# A nanobody against the endonuclease VapC

The target is the bacterial tRNA(fMet)-specific endonuclease VapC.

Target sequence: MKYLLDTDHISCIQRRSRQDFQRLKSRMARYSSQDFALSIISFHEQTLGAHTFINRAKNNAEILKGYTLLREILQDFSKFPVLAFDEKALMIFERLQKKKVRIGTMDLKIASIALSRDLVLLTRNDQDFIKVPDLKMEDWISEV

Starting nanobody, numbered sequentially along the chain: EVQLVESGGGLVQAGGSLRLSCVASGIIIETHEMAWYRQPPGNERDWVATIYEDSISYADSVKGRFTVSRDNAKNTLYLQMNSLEPEDTATYYCWDMDSWIWGQGTLVTVSS

The two are predicted to dock like this:
Amino acid sequence: MKYLLDTDHISCIQRRSRQDFQRLKSRMARYSSQDFALSIISFHEQTLGAHTFINRAKNNAEILKGYTLLREILQDFSKFPVLAFDEKALMIFERLQKKKVRIGTMDLKIASIALSRDLVLLTRNDQDFIKVPDLKMEDWISEV
Amino acid sequence: EVQLVESGGGLVQAGGSLRLSCVASGIIIETHEMAWYRQPPGNERDWVATIYEDSISYADSVKGRFTVSRDNAKNTLYLQMNSLEPEDTATYYCWDMDSWIWGQGTLVTVSS
């Protein structure tokens, strides 16, 4: 296990058949599936999005779409190891908060999971994550 | 147990056509994200095409010459390759992204 996918990379994989995201999938295909993990925080972020969509649905078609999104999130996250926000990650998270690392709370939790397991975070959000000391990150979505 | 078995590779002259097949077992390809990749001699695997439900995407290098299709009743993925060029010489692989399973590959050689 070498890489942790941030929510943006997970979303890219979920947008199947899109040509601009095939580069990410092609690069991942060179590795074992065991080299990649997802975090419970990304599951939390995506399920919040689906919950908001369901709560704002104005008609039966939108209700059906909302529950389809929620079911797809569950199915997609079942295909990879999903890492917990455990005591080790929590200790790192609290340490980073005391150091006043100012990024979004969910992003800081994702970074803490990556640090706790010495993983490379795959993310498009280098502007925020560069603020986290010792965090290894790479962007596999952007063009070179 | 998921298995993908490619076939239909061989030697063909430039400008010719060839149809590859990928027979799947242990999955229903209709509901999976399926792809064709190719590995030219001495190079890394390159993406060729992806199919998911009714959506199909092609690499720029094969667009207009290659066509992906599937036969759900036979659980088989196809790659129709037309106007073949020597640069299309490679081992062609079928890949199921949802199970992370590769076929064994089938060799295509395009002679000038």

All structures and binding effects described here are predicted by computation and have not been measured at the bench.

## CDR2 and the charged contacts of CDR1 and CDR3

The first design combines E53K and S57T in the nanobody's CDR2, and predicted binding improves. Position 53 makes no lasting contact with VapC as either glutamate or lysine. At position 57, serine hydrogen-bonds to the backbone of target Ser17, whereas threonine, with its extra methyl group, rests against target Gln19. Binder Ser55 also loses its backbone hydrogen bond to Ser17. The new nonpolar contact may compensate, but the two substitutions cannot be judged separately. Both are kept, and this becomes the current lead.

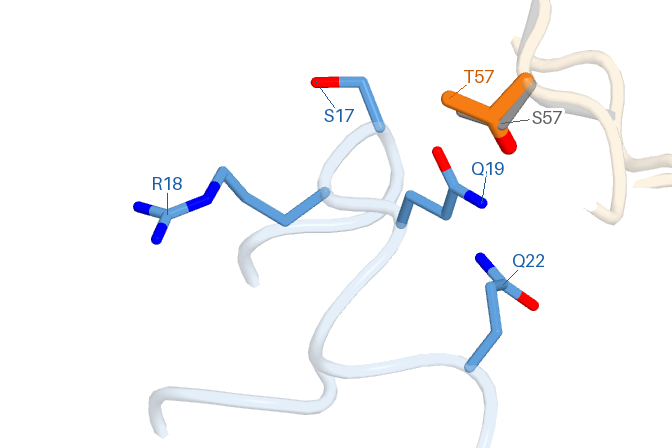
S57T beside target Ser17, Arg18, Gln19 and Gln22, with the old side chain in gray, the new one in orange and the target's residues in blue. Here and below, any dashes link polar atoms that lie close in one sampled model; a bond that most other predictions lack is treated as absent in the text.

Next come S55T in CDR2 and D98F in CDR3. The design is far inferior to the current lead by the score, and no reliable bound structure emerges. In the lead, binder Ser55 only grazes target Ser17, while binder Asp98 forms salt bridges with target Arg16 and Lys79. Phenylalanine cannot pair with those positive charges, making it the likelier cause, although Thr55 may contribute. Neither substitution is kept.

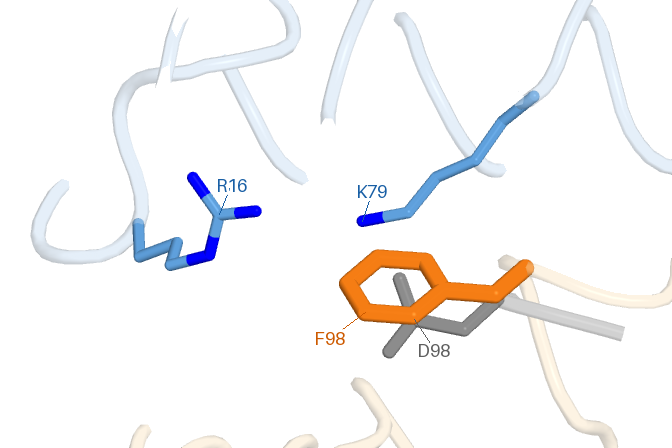
D98F with target Arg16 and Lys79.

With T50D in CDR2, the modelled interaction gets weaker. Binder Thr50 hydrogen-bonds to target Gln22, and aspartate exchanges this for a salt bridge with target Lys25. Its neighbours adjust: binder Glu33 and Met97 reach target Phe21, and binder Trp95 reaches Lys25. However, binder Trp47 and Tyr58 lose their hydrogen bonds to target Gln22 and Gln19, respectively, and Met97 leaves target Ile13. The salt bridge apparently does not repay these losses and the cost of stripping water from a charged group, so Thr50 stays.

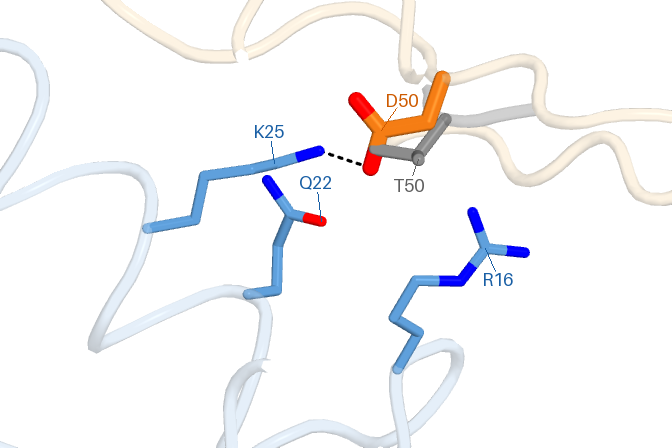
T50D near target Arg16, Gln22 and Lys25.

Pairing E33W in CDR1 with W95A in CDR3 greatly reduces predicted binding and leaves the nanobody's placement uncertain. Binder Glu33 lies along target Arg16 and forms salt bridges with it and with target Lys25, while binder Trp95 covers target Ala29. One substitution replaces a charge with a bulky ring, and the other removes a broad nonpolar surface. Either could be damaging, and both are dropped.

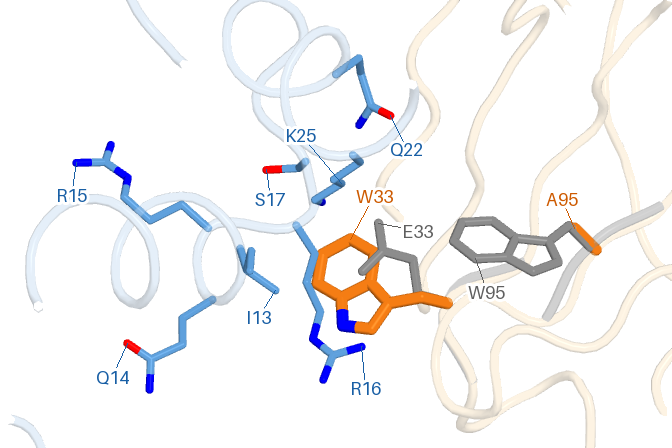
E33W and W95A, laid onto the earlier design's pose, with target residues including Arg16, Ser17, Gln22 and Lys25.

D98W, tested alone, underperforms badly in silico, again without a dependable model of the complex. Tryptophan removes the carboxylate that pairs with target Arg16 and Lys79. Aromatic rings can interact favorably with positive side chains, but here one seems a poor replacement for a small acid, whether through lost charge or added bulk. The current lead keeps Asp98.

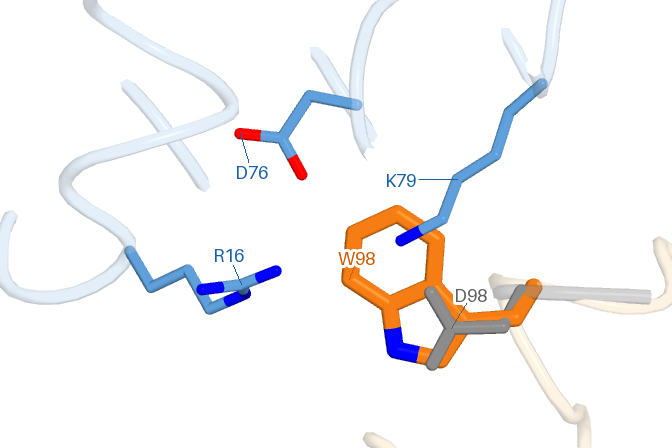
D98W among target Arg16, Asp76 and Lys79.

## The binder residues around target Arg16 and Ala29

Y52D together with M97H makes the modelled interaction much weaker, and the binding arrangement cannot be established. Binder Tyr52 lays its ring against target Arg16, and binder Met97 touches target Ile13 and Lys25. Aspartate offers Arg16 an opposite charge but little surface, while histidine is more rigid and polar than methionine. Their separate effects are unknown, and neither is adopted.

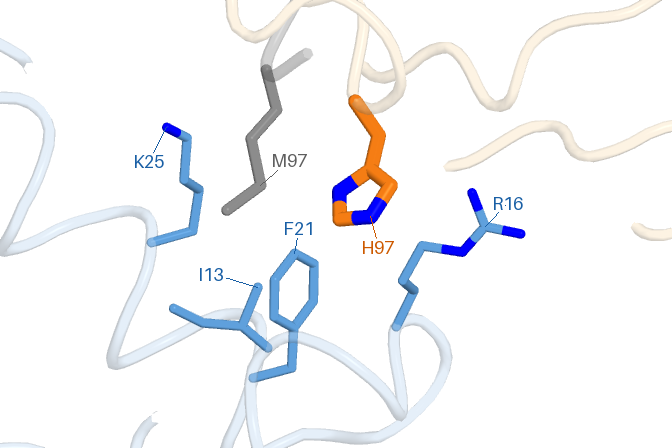
M97H with target Ile13, Arg16, Phe21 and Lys25.

The design carrying Y52K and W95F is far inferior by the score, with no trustworthy docked structure. Lysine replaces the ring beside target Arg16 with a positive charge that might repel it. Phenylalanine keeps binder position 95 aromatic but offers less surface than the tryptophan that meets target Ala29. Both explanations are plausible, and the current lead is unchanged.

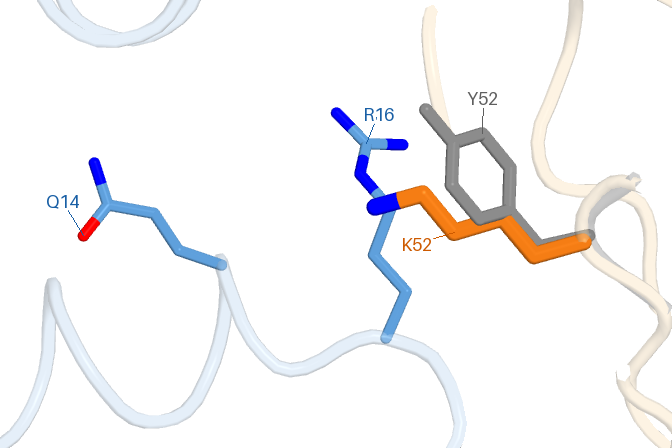
Y52K, laid onto the earlier design's pose, beside target Gln14 and Arg16.

## CDR2 and the tip of CDR3

I56T, a single substitution in CDR2, outperforms the current lead in silico. Neither isoleucine nor threonine holds a steady contact with VapC, so the contacts do not explain the gain. Threonine keeps the branched shape while adding a hydroxyl, which might suit the loop's surroundings. This design becomes the current lead.

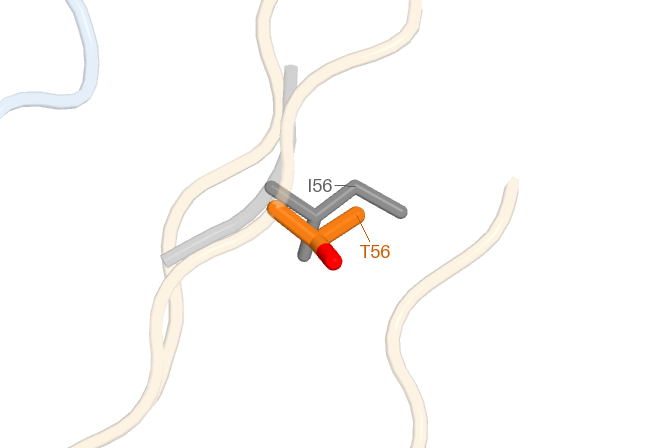
I56T, with no target residue close enough to be drawn.

For Y52E with W100V, predicted binding is sharply reduced, and no credible complex is obtained. In the lead, binder Tyr52 contacts target Arg16 and makes a backbone hydrogen bond with target Ser17. Binder Trp100 nestles among target Met28, Ser32, Ser33, Phe36 and Phe80 and hydrogen-bonds to the backbone of target Tyr31. Valine is too small to fill that space and has no side-chain hydrogen-bond donor. This could account for the result, but the Tyr52 ring disappears too. Both substitutions are discarded.

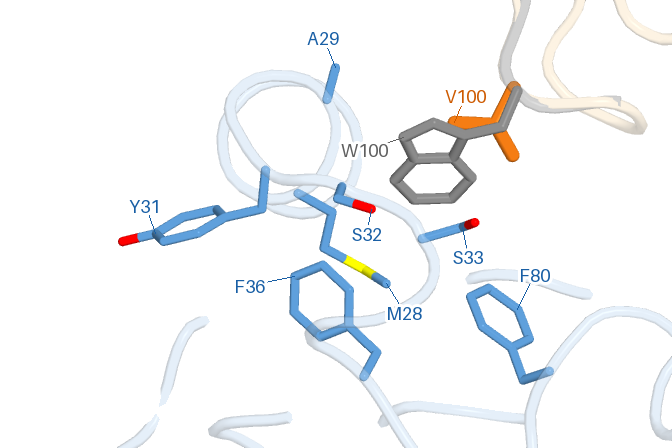
W100V, laid onto the earlier design's pose, with target residues including Met28, Tyr31, Ser32, Ser33, Phe36 and Phe80.

## The patch around target Arg16, Lys25 and Lys79

Combining E33N and D98L gives a much weaker modelled interaction and an unresolved binding position. In the current lead, binder Glu33 pairs with target Arg16 and Lys25 and hydrogen-bonds to the backbone of target Ser17, while binder Asp98 pairs with Arg16 and target Lys79. Asparagine and leucine are both neutral, so this positive patch probably loses its charge partners. Neither is carried forward.

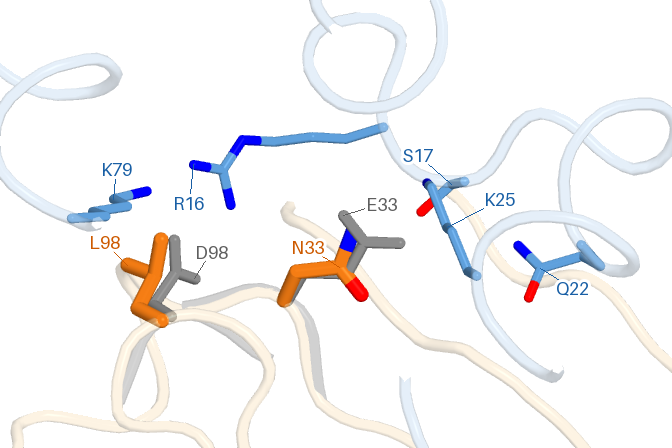
E33N and D98L, laid onto the earlier design's pose, with target Arg16, Ser17, Gln22, Lys25 and Lys79.

E33D on its own reduces predicted binding. Aspartate keeps the contact and salt bridge with target Arg16, but it is one methylene shorter than glutamate and no longer engages target Lys25 or the Ser17 backbone. Binder Trp47 and Thr57 also part from target Gln19, and binder Tyr52 loses its hydrogen bond to Ser17. New contacts from Thr57 to target Gln22 and from binder Met97 to target Phe21 do not appear to compensate. Reach seems to matter as well as charge, and Glu33 stays.

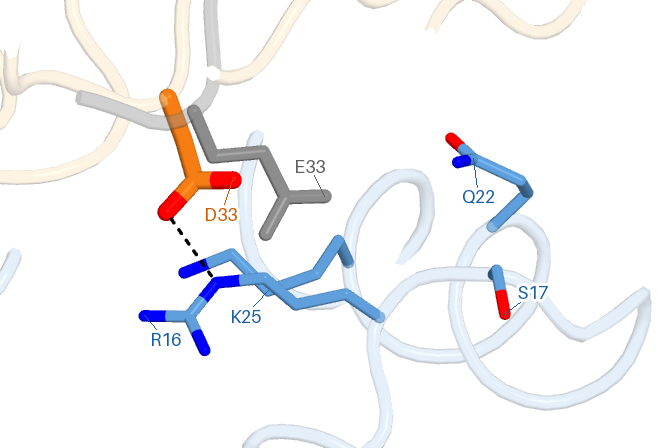
E33D near target Arg16, Ser17, Gln22 and Lys25.

With M97E and S99K in CDR3, the design is superior by the score. Binder Met97 touches target Ile13 and Lys25, whereas glutamate engages target Lys79 through a salt bridge and a backbone hydrogen bond. Position 99 has no persistent target contact before or after. Elsewhere, binder Tyr37 takes over hydrogen bonding to target Gln22 from binder Trp47 and Thr50. Thr50 now touches target Ser17, and binder Ser55 replaces Tyr52 in making a backbone hydrogen bond there. The pairing with Lys79 is an appealing explanation, though Glu97 is not tested alone. Both substitutions enter the current lead.

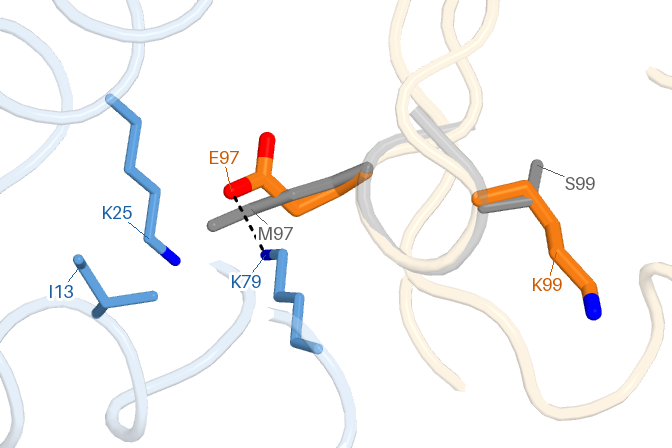
M97E and S99K with target Ile13, Lys25 and Lys79.

## Aromatic contacts with target Ala29 and Arg16

W95Y makes the modelled interaction far weaker. Tyrosine fails to maintain the contact that binder Trp95 makes with target Ala29, and the nanobody shifts. Binder Tyr37 moves onto Ala29 and loses its hydrogen bond to target Gln22, and binder Glu44 settles against target Arg30. Binder Glu33 gives up target Ser17 and Lys25 and gains Lys79. Together with the designs containing alanine or phenylalanine here, this suggests that tryptophan's large double ring helps set the binding orientation. Trp95 is retained.

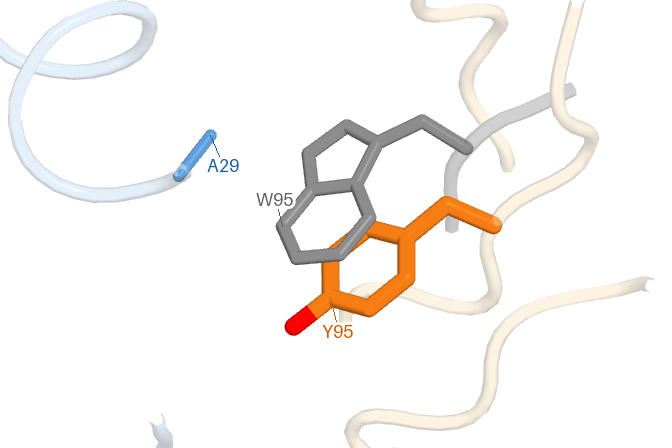
W95Y beside target Ala29.

The pair Y52M and T57L underperforms the current lead by a wide margin in silico. Methionine still touches target Arg16, as binder Tyr52 does. Leucine also lies against Arg16, abandoning the contact with target Ser17 that binder Thr57 makes in this lead. The nanobody again shifts toward target Ala29 and Arg30, and binder Glu33 loses target Ser17 and Lys25. Losing the flat ring or enlarging position 57 could each displace CDR2, and neither change is kept.

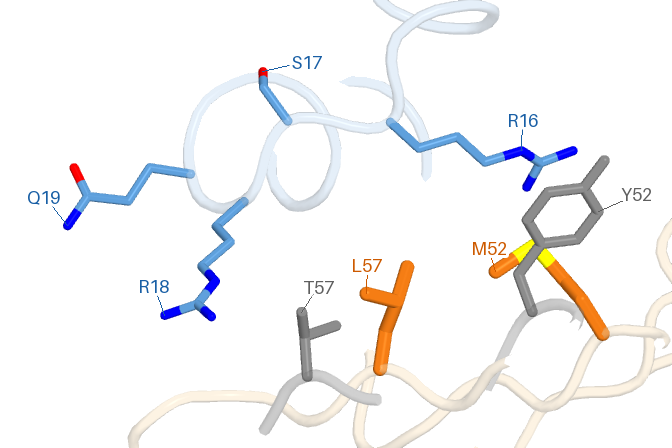
T57L and Y52M with target Arg16, Ser17, Arg18 and Gln19.

## Side chains near target Ser17 and Lys25

Predicted binding is reduced when E33A accompanies T57S. Alanine merely brushes target Arg16, lacking the salt bridges and hydrogen bond of binder Glu33, and serine loses threonine's contact with target Ser17. Binder Tyr37 also loses its hydrogen bonds to target Gln22 and Ser26. Binder Glu97 picks up a salt bridge with Arg16, which may soften the loss of the acid at position 33. The design is set aside.

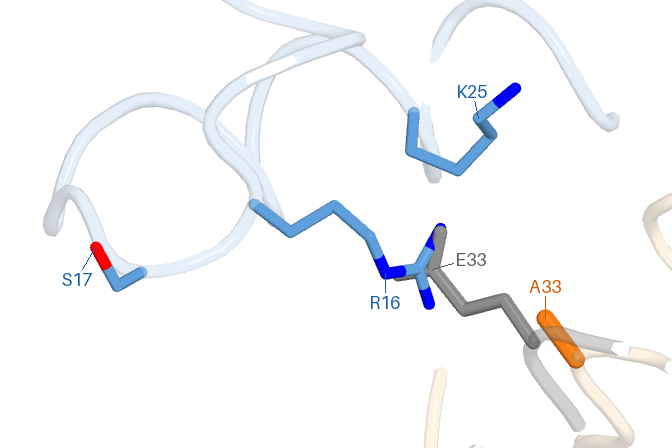
E33A near target Arg16, Ser17 and Lys25.

T56S with E97D is much inferior by the score. Binder Thr56 only skims target Ser17 in the current lead, and serine has no steady contact. Aspartate at position 97 gives up both of glutamate's links to target Lys79 and pairs with target Lys25. Binder Glu33 meanwhile loses Lys25 and its Ser17 hydrogen bond, and binder Tyr37 loses its bond to target Gln22. The shorter acid may compete with Glu33 for the same lysine, although Ser56 could share responsibility. Neither substitution is adopted.

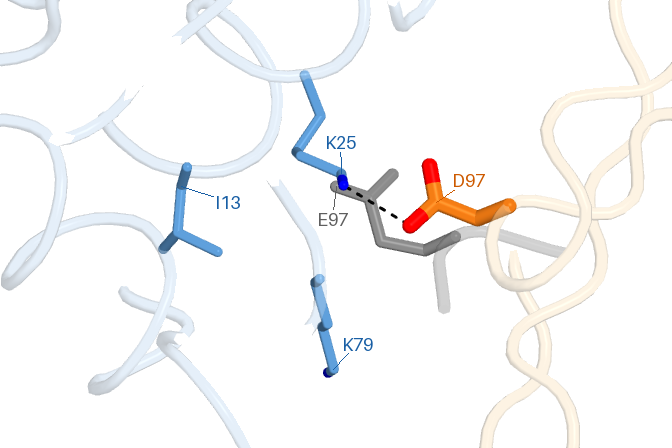
E97D with target Ile13, Lys25 and Lys79.

## The interface as a whole

The best design carries E53K, I56T, S57T, M97E and S99K. Its predicted binding is greatly improved over the starting nanobody, and its interface is modelled with confidence.

Final sequence: EVQLVESGGGLVQAGGSLRLSCVASGIIIETHEMAWYRQPPGNERDWVATIYKDSTTYADSVKGRFTVSRDNAKNTLYLQMNSLEPEDTATYYCWDEDKWIWGQGTLVTVSS

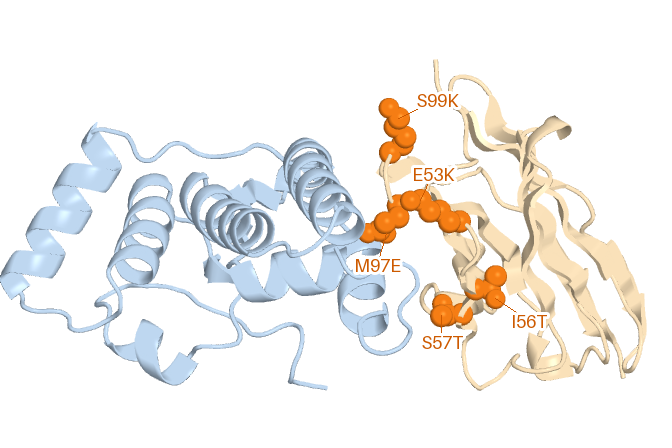
The whole final complex, with the target in pale blue, the binder in pale orange and the side chains that differ from the start as orange spheres.

The predictions favor well-placed acids against VapC's positive patch: binder Glu33 for target Arg16 and Lys25, binder Asp98 for Arg16, and binder Glu97 for target Lys79. Designs that shorten either glutamate, or neutralize position 33 or 98, fare worse. Extra negative charge is not automatically helpful, as T50D shows.

They also favor large aromatic side chains on the binder: Trp95 over target Ala29, Tyr52 against target Arg16, and Trp100 in the pocket lined by target Met28, Phe36 and Phe80. The evidence is most direct for Trp95, since the other two are only replaced in combinations.

Near target Ser17, the preferred CDR2 has small hydroxyl-bearing residues: Thr50, Ser55, Thr56 and Thr57. The binder's framework completes the modelled interface, with Tyr37 and Trp47 along target Gln19, Gln22 and Ser26, Asp60 and Lys63 at Gln19, Glu44 at target Arg30, and Trp102 at Ala29, though none of these is varied. On these predictions, a designer should avoid trading the acids for hydrophobic bulk, shrinking the aromatic anchors, or gaining a salt bridge at the expense of the surrounding contacts.